Designing a minibinder against a pyridoxamine 5'-phosphate oxidase domain

Target, a pyridoxamine 5'-phosphate oxidase N-terminal domain-containing protein from Eubacteriales: MPRLNSEIQGIFSKQDVFPVATAALDGTPNVVPMSFVKVLDEESLLIVDNFMNKTRKNLEANPVMAVSIWDLQSGKSYQIKGKTTFVDSGKIFDDARAWVVEKMPILQPKAAVILKVEKIYNCSPGPNIGQEV

Starting binder, 93 residues: GKRLKSLAEVREFVAQYATDGNAFTEYLVRKPFAKFFAALRKYLAENGKSIDDLDEILKDDSPEAKEIQAELDAAQEKLEAKAKELGLKPKNQ

Predicted structure:
């Protein structure tokens, strides 16, 4: 299982908007910008469903997601891929709701999406470009 | 537009401009609501309250609570102006 190392976690804490990609069963891609994306633990990301529409439909039928991250200052970039589950109750959801409400008090999260990381790819320029992490 | 007098009305107001791209909806809300959020956070902290108490706050006659309603009114006006500038039309409720 690939792990989200400290460098990758650092990029997540500095990046404000994340391209989030999903796909229909027929392969039709969807990519949308999302702000409420963070590291949950070394193997998982948290993405909050405030206003998902096509993204939600894709994930319900085809629970795969990719997230792009980058730090222009260091030139580091990664693609994070994995499988998703929805949670709409319990501690993970309650913490996600509190996080969103703290930043934007008037939002009402519908669910938390947990991305279990399966692959991490190095997208950074240099000798390791394209390599699995 | 109609004055927003409850948390439910505020949420419904924002949701009428919602898109699958969460960041875009947040862009529309964050700047117009910045002063309201700052005033509200201060009030909630000083009074040991949470966002779930907003309806009670908006009914309160104290000067501090009236400031919260005033900042919400200003935020609503700013968001409506921004939406009009961008050519966005709200859904009919």
């Amino acid at each position: 299982m690939p792990r989200l190392n400290s460098e990758i976690q650092g990029i997540f804490s500095k990046q404000d908007v994340f391209p989030v990609a999903t796909a229909a069963l027929d392969g039709t891609p969807n990519v949308v910008p999302m702000s409420f994306v963070k590291v949950l633990d070394e193997e998982s990301l948290l993405i909050v469903d405030n206003f998902m529409n096509k993204t939600r439909k894709n994930l319900e039928a085809n629970p795969v997601m990719a997230v792009s991250i980058w730090d222009l200052q260091s030139g580091k970039s990664y693609q994070i891929k994995g499988k998703t589950t929805f949670v709409d109750s319990g501690k993970i959801f309650d913490d996600a709701r509190a996080w969103v409400v703290e930043k934007m008090p008037i939002l009402q999260p519908k669910a938390a999406v947990i991305l279990k990381v399966e692959k991490i790819y190095n997208c950074s320029p240099g000798p390791n470009i394209g390599q699995e992490v | 537009g109609k004055r927003l007098k409850s948390l439910a009305e505020v949420r419904e107001f924002v949701a009428q401009y919602a898109t699958d791209g969460n960041a875009f909806t947040e862009y529309l809300v964050r700047k117009p609501f910045a002063k309201f959020f700052a005033a509200l956070r201060k009030y909630l902290a000083e009074n040991g309250k949470s966002i779930d108490d907003l309806d009670e706050i908006l009914k309160d006659d104290s000067p501090e609570a009236k400031e919260i309603q005033a900042e919400l009114d200003a935020a609503q006006e700013k968001l409506e102006a921004k939406a009009k500038e961008l050519g966005l039309k709200p859904k009919n409720q």

The site on the target spans a strand and loop around V32 to F36, the stretch from N50 to T55, and the end of a helix and the following loop, V101 to Q108. All structures and binding effects here are predicted by computer, and none has been measured. Every swap is in the binder, and each design is compared with the working design, the best so far.

Q: What does I51V, in the third helix, do?

A: It is expected to make little difference, so the starting binder remains the working design. Isoleucine rests against the target's V101 and P105, while the shorter valine reaches only P105. The V101 contact appears dispensable.

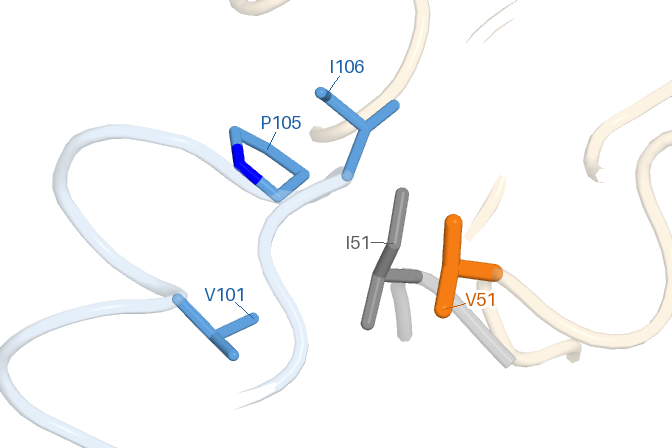
I51V near target V101, P105 and I106, with the old side chain gray, the new one orange and target residues blue. The close-ups each come from a single predicted structure, whose polar contacts are dashed; the description keeps to bonds found in a majority of the models.

Q: What about V14I in the first helix with A23E in the second?

A: Predicted binding stays about level, and neither is kept. I14 sits more firmly on the target's F51 and I106. The pose shifts: position 23 leaves target V17, P33 and M34, and its glutamate bonds to the backbone of N53 to T55, where binder D20 loses some of its hold. One acid seems largely to stand in for another.

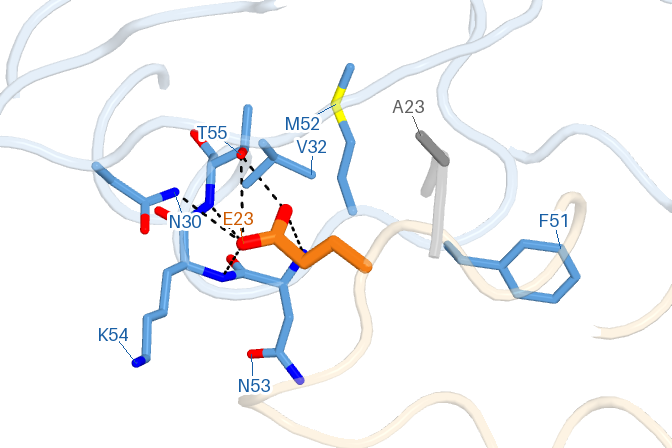
A23E near target V32 and M52 to T55, with the old binder laid onto the new pose.

Q: How do L44F in the second helix and L88I in a loop fare?

A: They are expected to help, and both enter the working design. Neither position has a lasting contact with the target before or after. The binder's own packing may change, but the contacts explain nothing and neither swap can take sole credit.

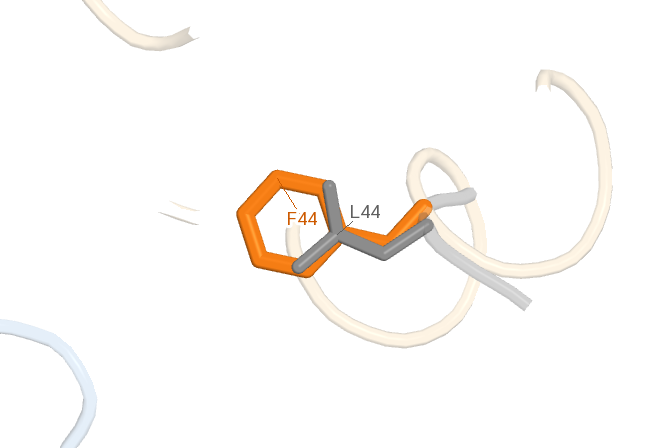
L44F, with no target residue close enough to draw.

Q: What follows from E26Y and L28V, both in the second helix?

A: The pair is expected to hurt and is dropped. E26 hydrogen-bonds to the target's S35 and N50 and lies against F36 and M104, whereas tyrosine keeps only M104. Position 28 stays off the target, so the lost polar bonds are the likelier cause.

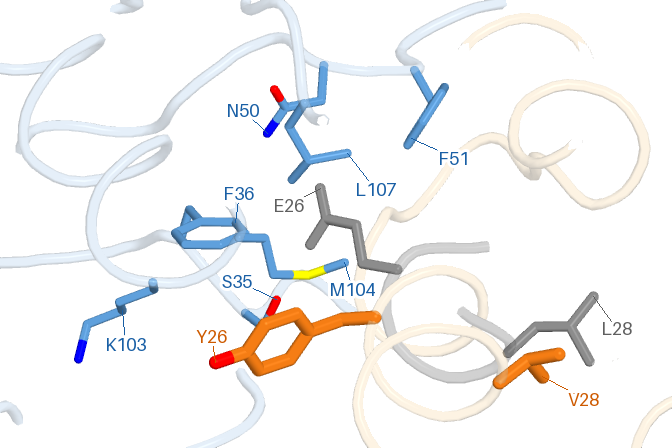
E26Y and L28V near target S35, F36, N50 and M104.

Q: And K31E, a charge reversal in the same helix?

A: This swap should help predicted binding, and it joins the working design. Neither side chain holds on to the target. Elsewhere, binder R11 gains a hydrogen bond to the backbone of target L107 and binder A23 slips off S35, so any benefit is probably indirect.

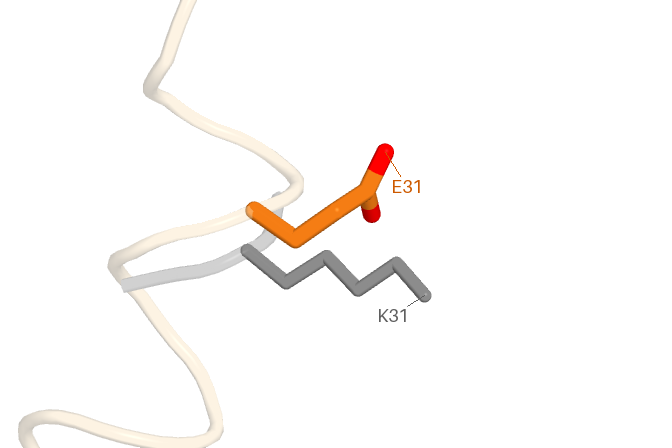
K31E, with no target residue within drawing range.

Q: What happens with D20N, in the loop before the second helix, and D52F in the third helix?

A: They are expected to hurt badly and are discarded. D20 nestles against the target's V32, M52 and N53, bonding to the backbone of N53, K54 and T55 and to the T55 side chain. A carboxylate suits this spot, where backbone NH groups are exposed at the start of a helix. Neutral asparagine merely touches K54. Position 52 only gives up a faint contact with target R97, which points toward D20N.

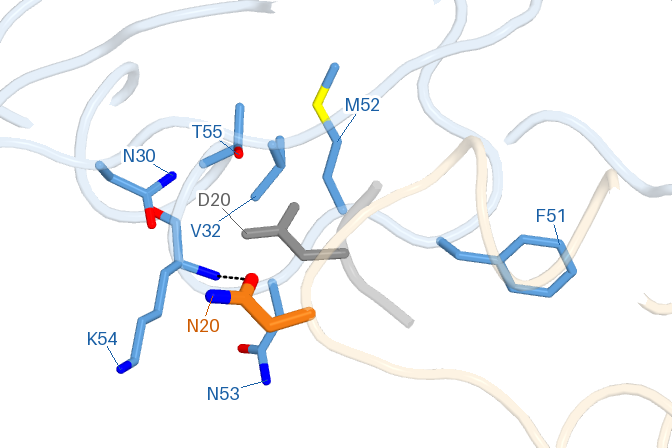
D20N near target V32 and M52 to T55.

Q: How does N22V in that loop do alongside V29I in the second helix?

A: The model expects them to hurt, and the working design stands. N22 bonds to the target's S35 and, through its backbone, to P33. Valine trades these bonds for nonpolar contact with M34, F51 and M52. Position 29 stays on target M104, so suspicion falls on the branched valine, which may fit the loop poorly.

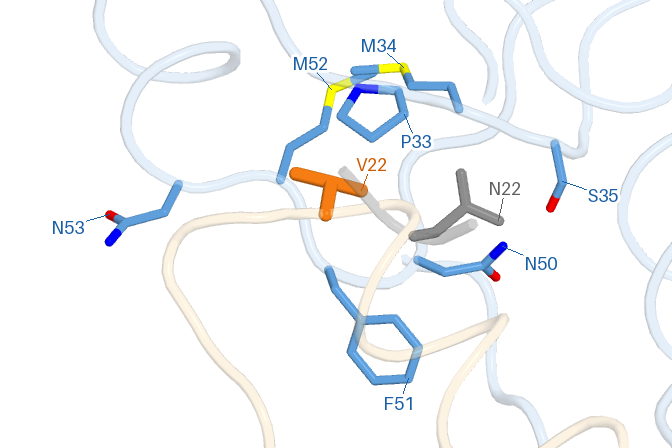
N22V near target P33, M34, S35, F51 and M52.

Q: What comes of D20E with E26H?

A: This design is expected to hurt binding and is set aside. The longer E20 keeps much of the aspartate's network and adds a backbone bond to target F51, but misses the T55 backbone. H26 loses the target's S35, F36 and M104 altogether. Either swap could contribute, though the loss at 26 is more complete.

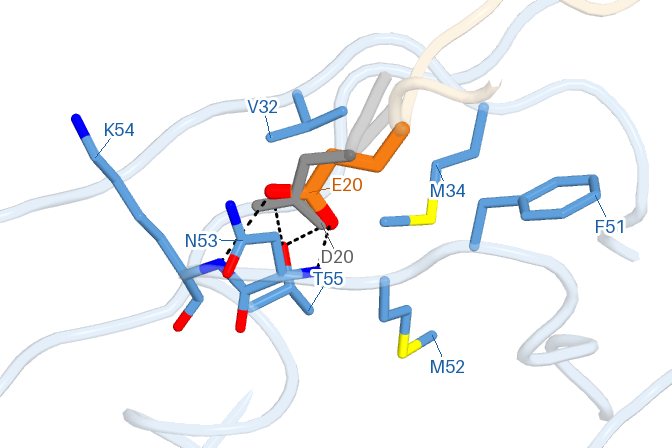
D20E near target V32 and F51 to T55.

Q: What do the loop swaps A18W and T19L bring?

A: They are predicted to hurt, so neither stays. Tryptophan keeps alanine's contact with target F51 and reaches L107, while position 19 still only grazes F51. Nearby, binder D20 loses its packing against target V32 and T55, suggesting that the added bulk unsettles the loop.

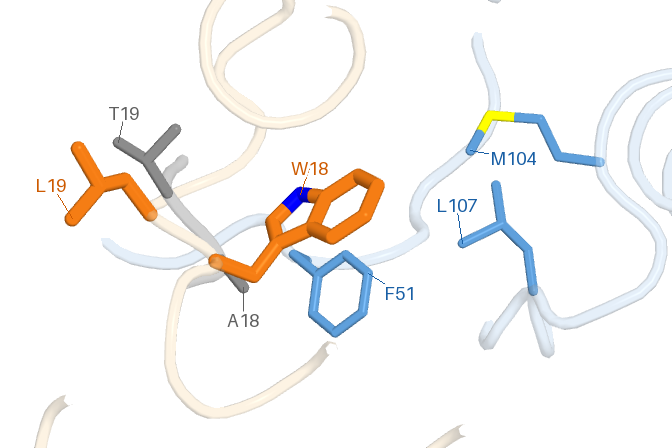
A18W and T19L near target F51, M104 and L107.

Q: Where do N22G and R30K, in the loop and second helix, lead?

A: Together they are expected to help, and the working design takes both. Glycine gives up asparagine's bonds to target P33 and S35, and binder A23 loses its V17 contact and its backbone bond to P33. However, binder G21 now makes a backbone hydrogen bond with target F51, perhaps because the loop can bend more freely. Position 30 just brushes target M104 either way, though its part cannot be separated out.

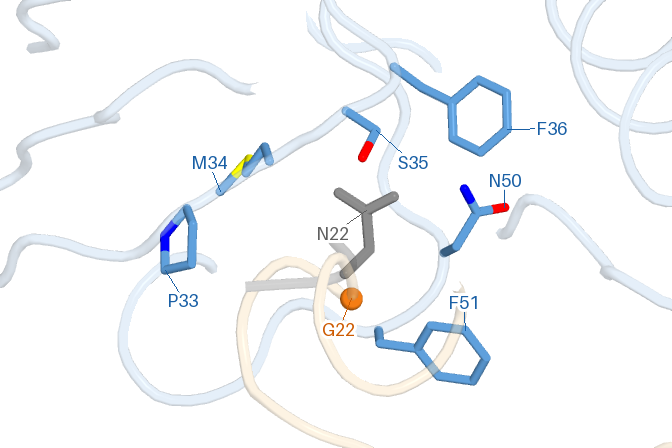
N22G near target P33, M34, S35 and F51.

Q: What is the effect of L7I, in the first helix, combined with E26Y?

A: The combination is expected to hurt and is not kept. Position 7 stays on target I106. Y26 lies against the target's S35, F36 and M104 but lacks glutamate's hydrogen bond to S35. Each ring tried here loses that bond, a plausible shared cost, although each comes with a second swap.

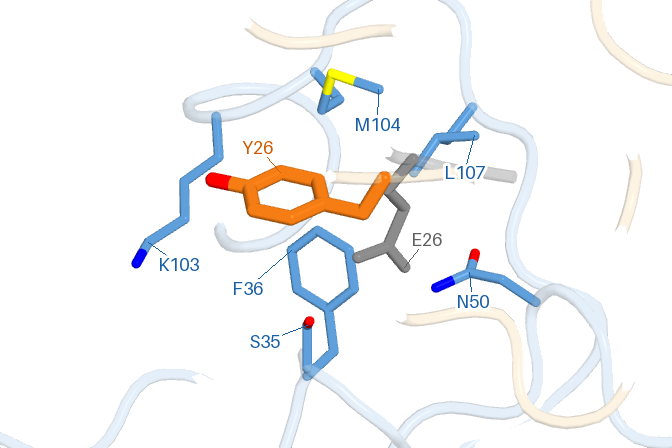
E26Y near target S35, F36 and M104.

Q: How about A18F with F36T, in the second helix?

A: A large drop in binding is predicted, and both are dropped. F18 touches only target F51, as alanine does, and the backbone bond from binder G21 to F51 disappears. The binder's F36 barely reaches target I106 and threonine has no lasting contact, but removing the ring may also weaken the binder's core.

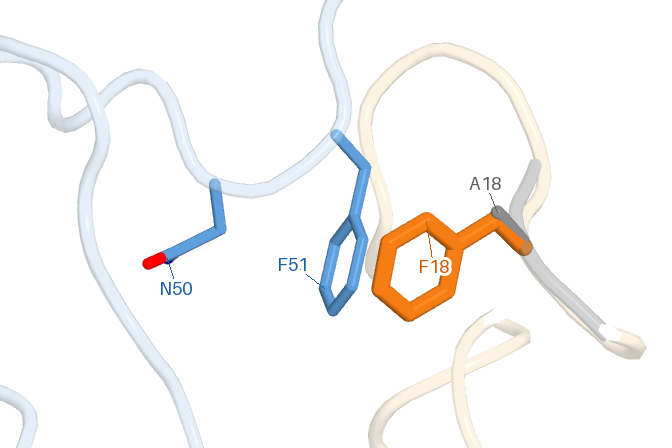
A18F near target N50 and F51.

Q: What if A18L is paired with A23Y?

A: They should hurt predicted binding severely, and the working design is unchanged. L18 still meets only target F51. Y23 leaves target M34, reaches V17 and makes a backbone bond to P33, but binder G21 loses its bond to F51. Larger side chains at both ends of the loop may push it out of place.

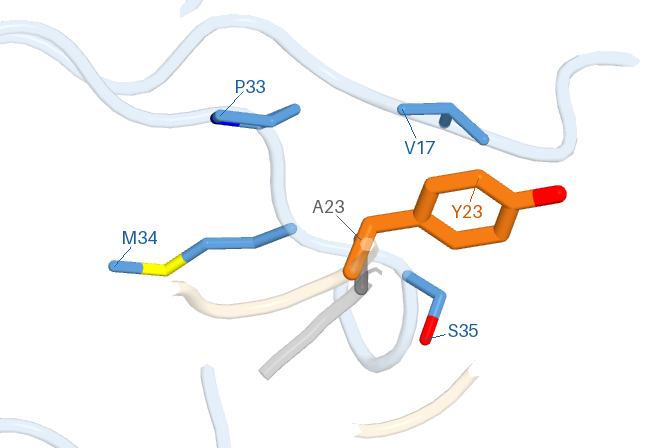
A23Y near target V17, P33 and M34.

Q: What do L7Q and F33V, in the first and second helices, do together?

A: They are expected to hurt a great deal and are left behind. Both original side chains cover target I106. Glutamine moves over to Q108, valine scarcely reaches I106, and binder R11 loses its bonds to the I106 and L107 backbone. The nonpolar cradle around I106 appears to come apart.

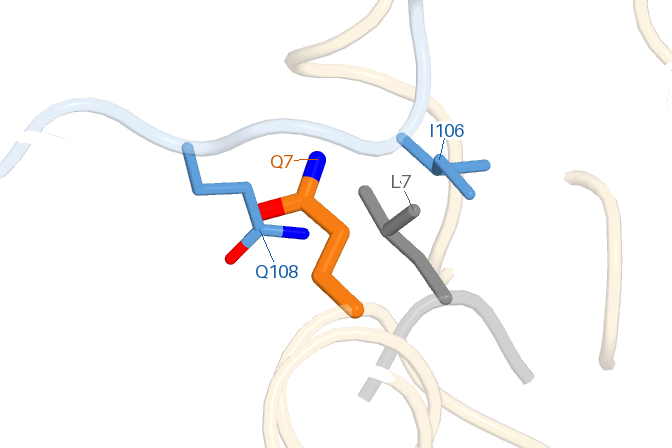
L7Q near target I106 and Q108.

Q: What does V29I do by itself?

A: No real change in binding is expected, and valine stays. Either side chain rests on target M104. This supports N22V as the cause of the earlier pair's setback, though the working design has since changed.

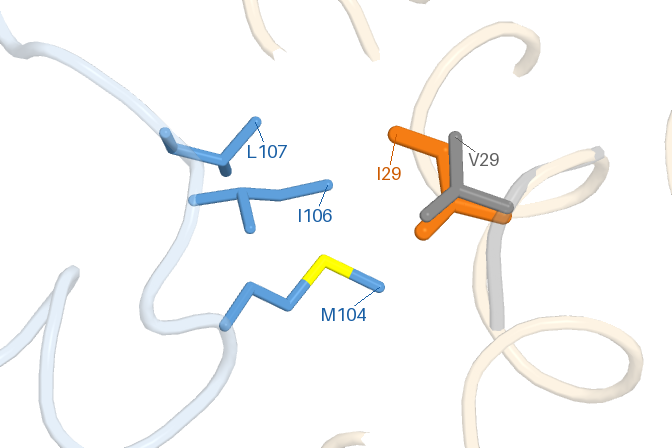
V29I near target M104, I106 and L107.

Q: How does a design with R11L, in the first helix, and D20Y fare?

A: It is expected to hurt binding heavily and is discarded. Leucine keeps arginine's contact with target Q108, but its side chain cannot bond to the I106 and L107 backbone. Tyrosine touches only target K54, losing the aspartate's network. Polar anchors go at both ends of the site, and their shares are unknown.

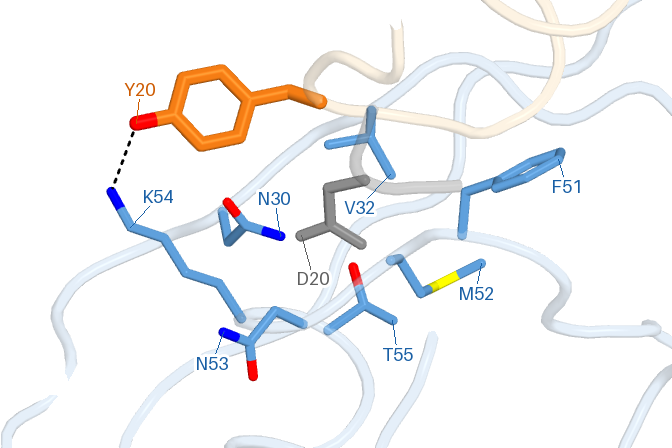
D20Y near target V32 and M52 to T55.

Q: What about A23G alone?

A: It is predicted to hurt, so alanine remains. Glycine makes a backbone bond to target P33 but gives up alanine's packing on P33 and M34. The methyl group probably fills useful space, and glycine also tends to destabilize a helix.

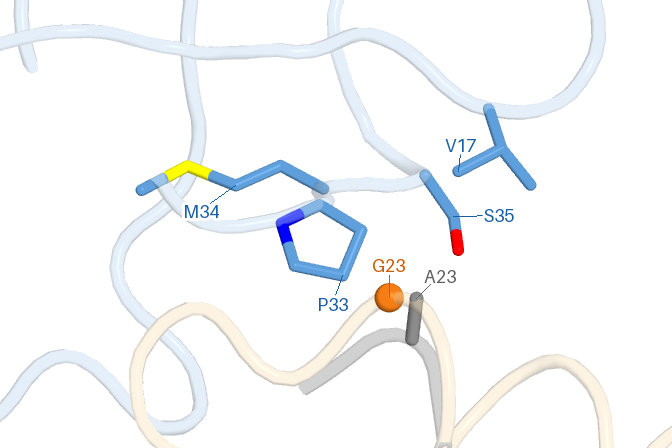
A23G near target P33 and M34.

Q: What results from R11V with F36Y?

A: These swaps are expected to hurt, and neither is carried forward. Binder Y36 leans more fully on target I106 than phenylalanine does. V11 still touches target Q108 but loses the bonds to the I106 and L107 backbone, which the added packing apparently cannot repay.

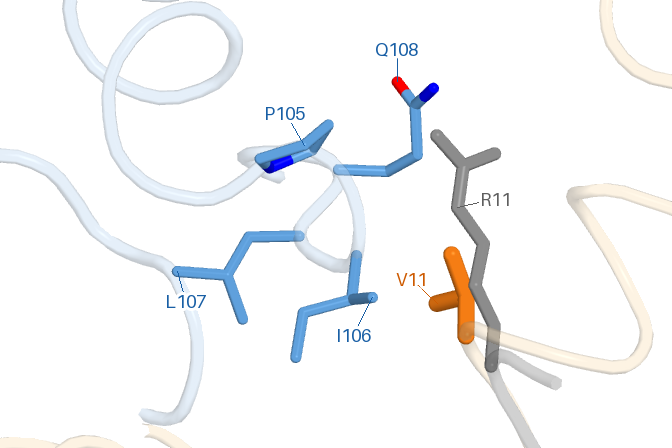
R11V near target I106, L107 and Q108.

Q: And R11K on its own?

A: It is expected to hurt, leaving the working design as it is. Lysine keeps the charge and the contact with target Q108, yet loses the bonds to I106 and L107, and binder G21 loses its bond to F51. Charge alone seems insufficient: arginine's broad guanidinium group can reach neighboring backbone carbonyls together.

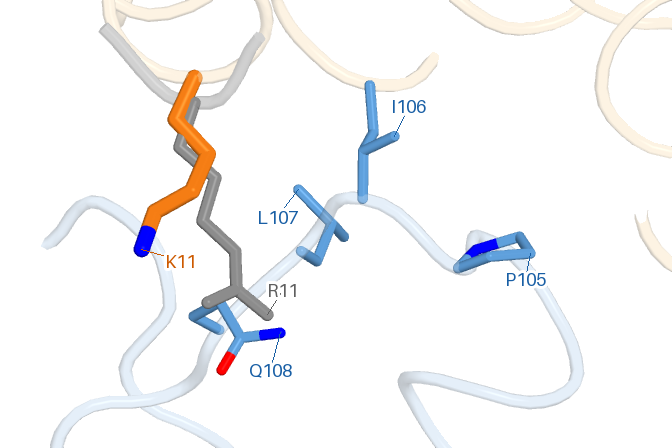
R11K near target I106, L107 and Q108.

The best design overall carries N22G, R30K, K31E, L44F and L88I. It is predicted to bind far better than the start, with a confidently modelled interface.

Final binder: GKRLKSLAEVREFVAQYATDGGAFTEYLVKEPFAKFFAALRKYFAENGKSIDDLDEILKDDSPEAKEIQAELDAAQEKLEAKAKELGIKPKNQ

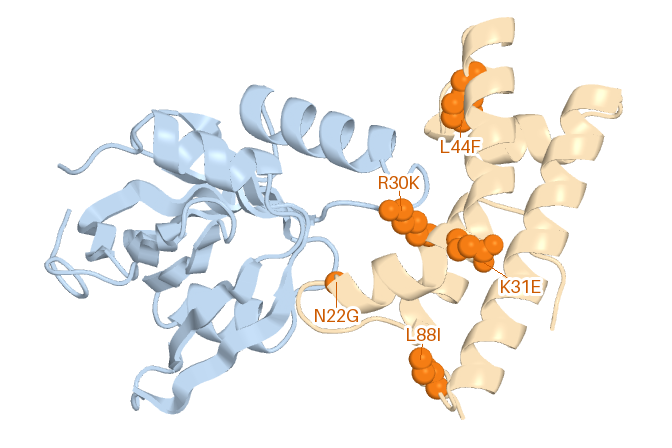
The final complex, with the target pale blue, the binder pale orange and side chains that differ from the start as orange spheres.

The predictions favor polar anchors around a nonpolar center. Binder D20 supplies a carboxylate for the target's N53 to T55, R11 bonds to the I106 and L107 backbone, E26 bonds to S35, and R41 meets the E102 and K103 backbone. Binder L7, V10, V29, F33 and F37 provide hydrophobic cover for target M104 to I106, with either valine or isoleucine serving at binder positions 29 and 51. Near target P33, M34 and F51, they favor a compact loop, with alanine at binder 18 and 23 and glycine at 22, where G21 can bond to the F51 backbone.

They argue against replacing R11, even with lysine, and against glycine at 23. On the weaker evidence of paired swaps, they also discourage uncharged residues at 20, rings at 26, bulk at 18, and thinning the nonpolar cover on target I106.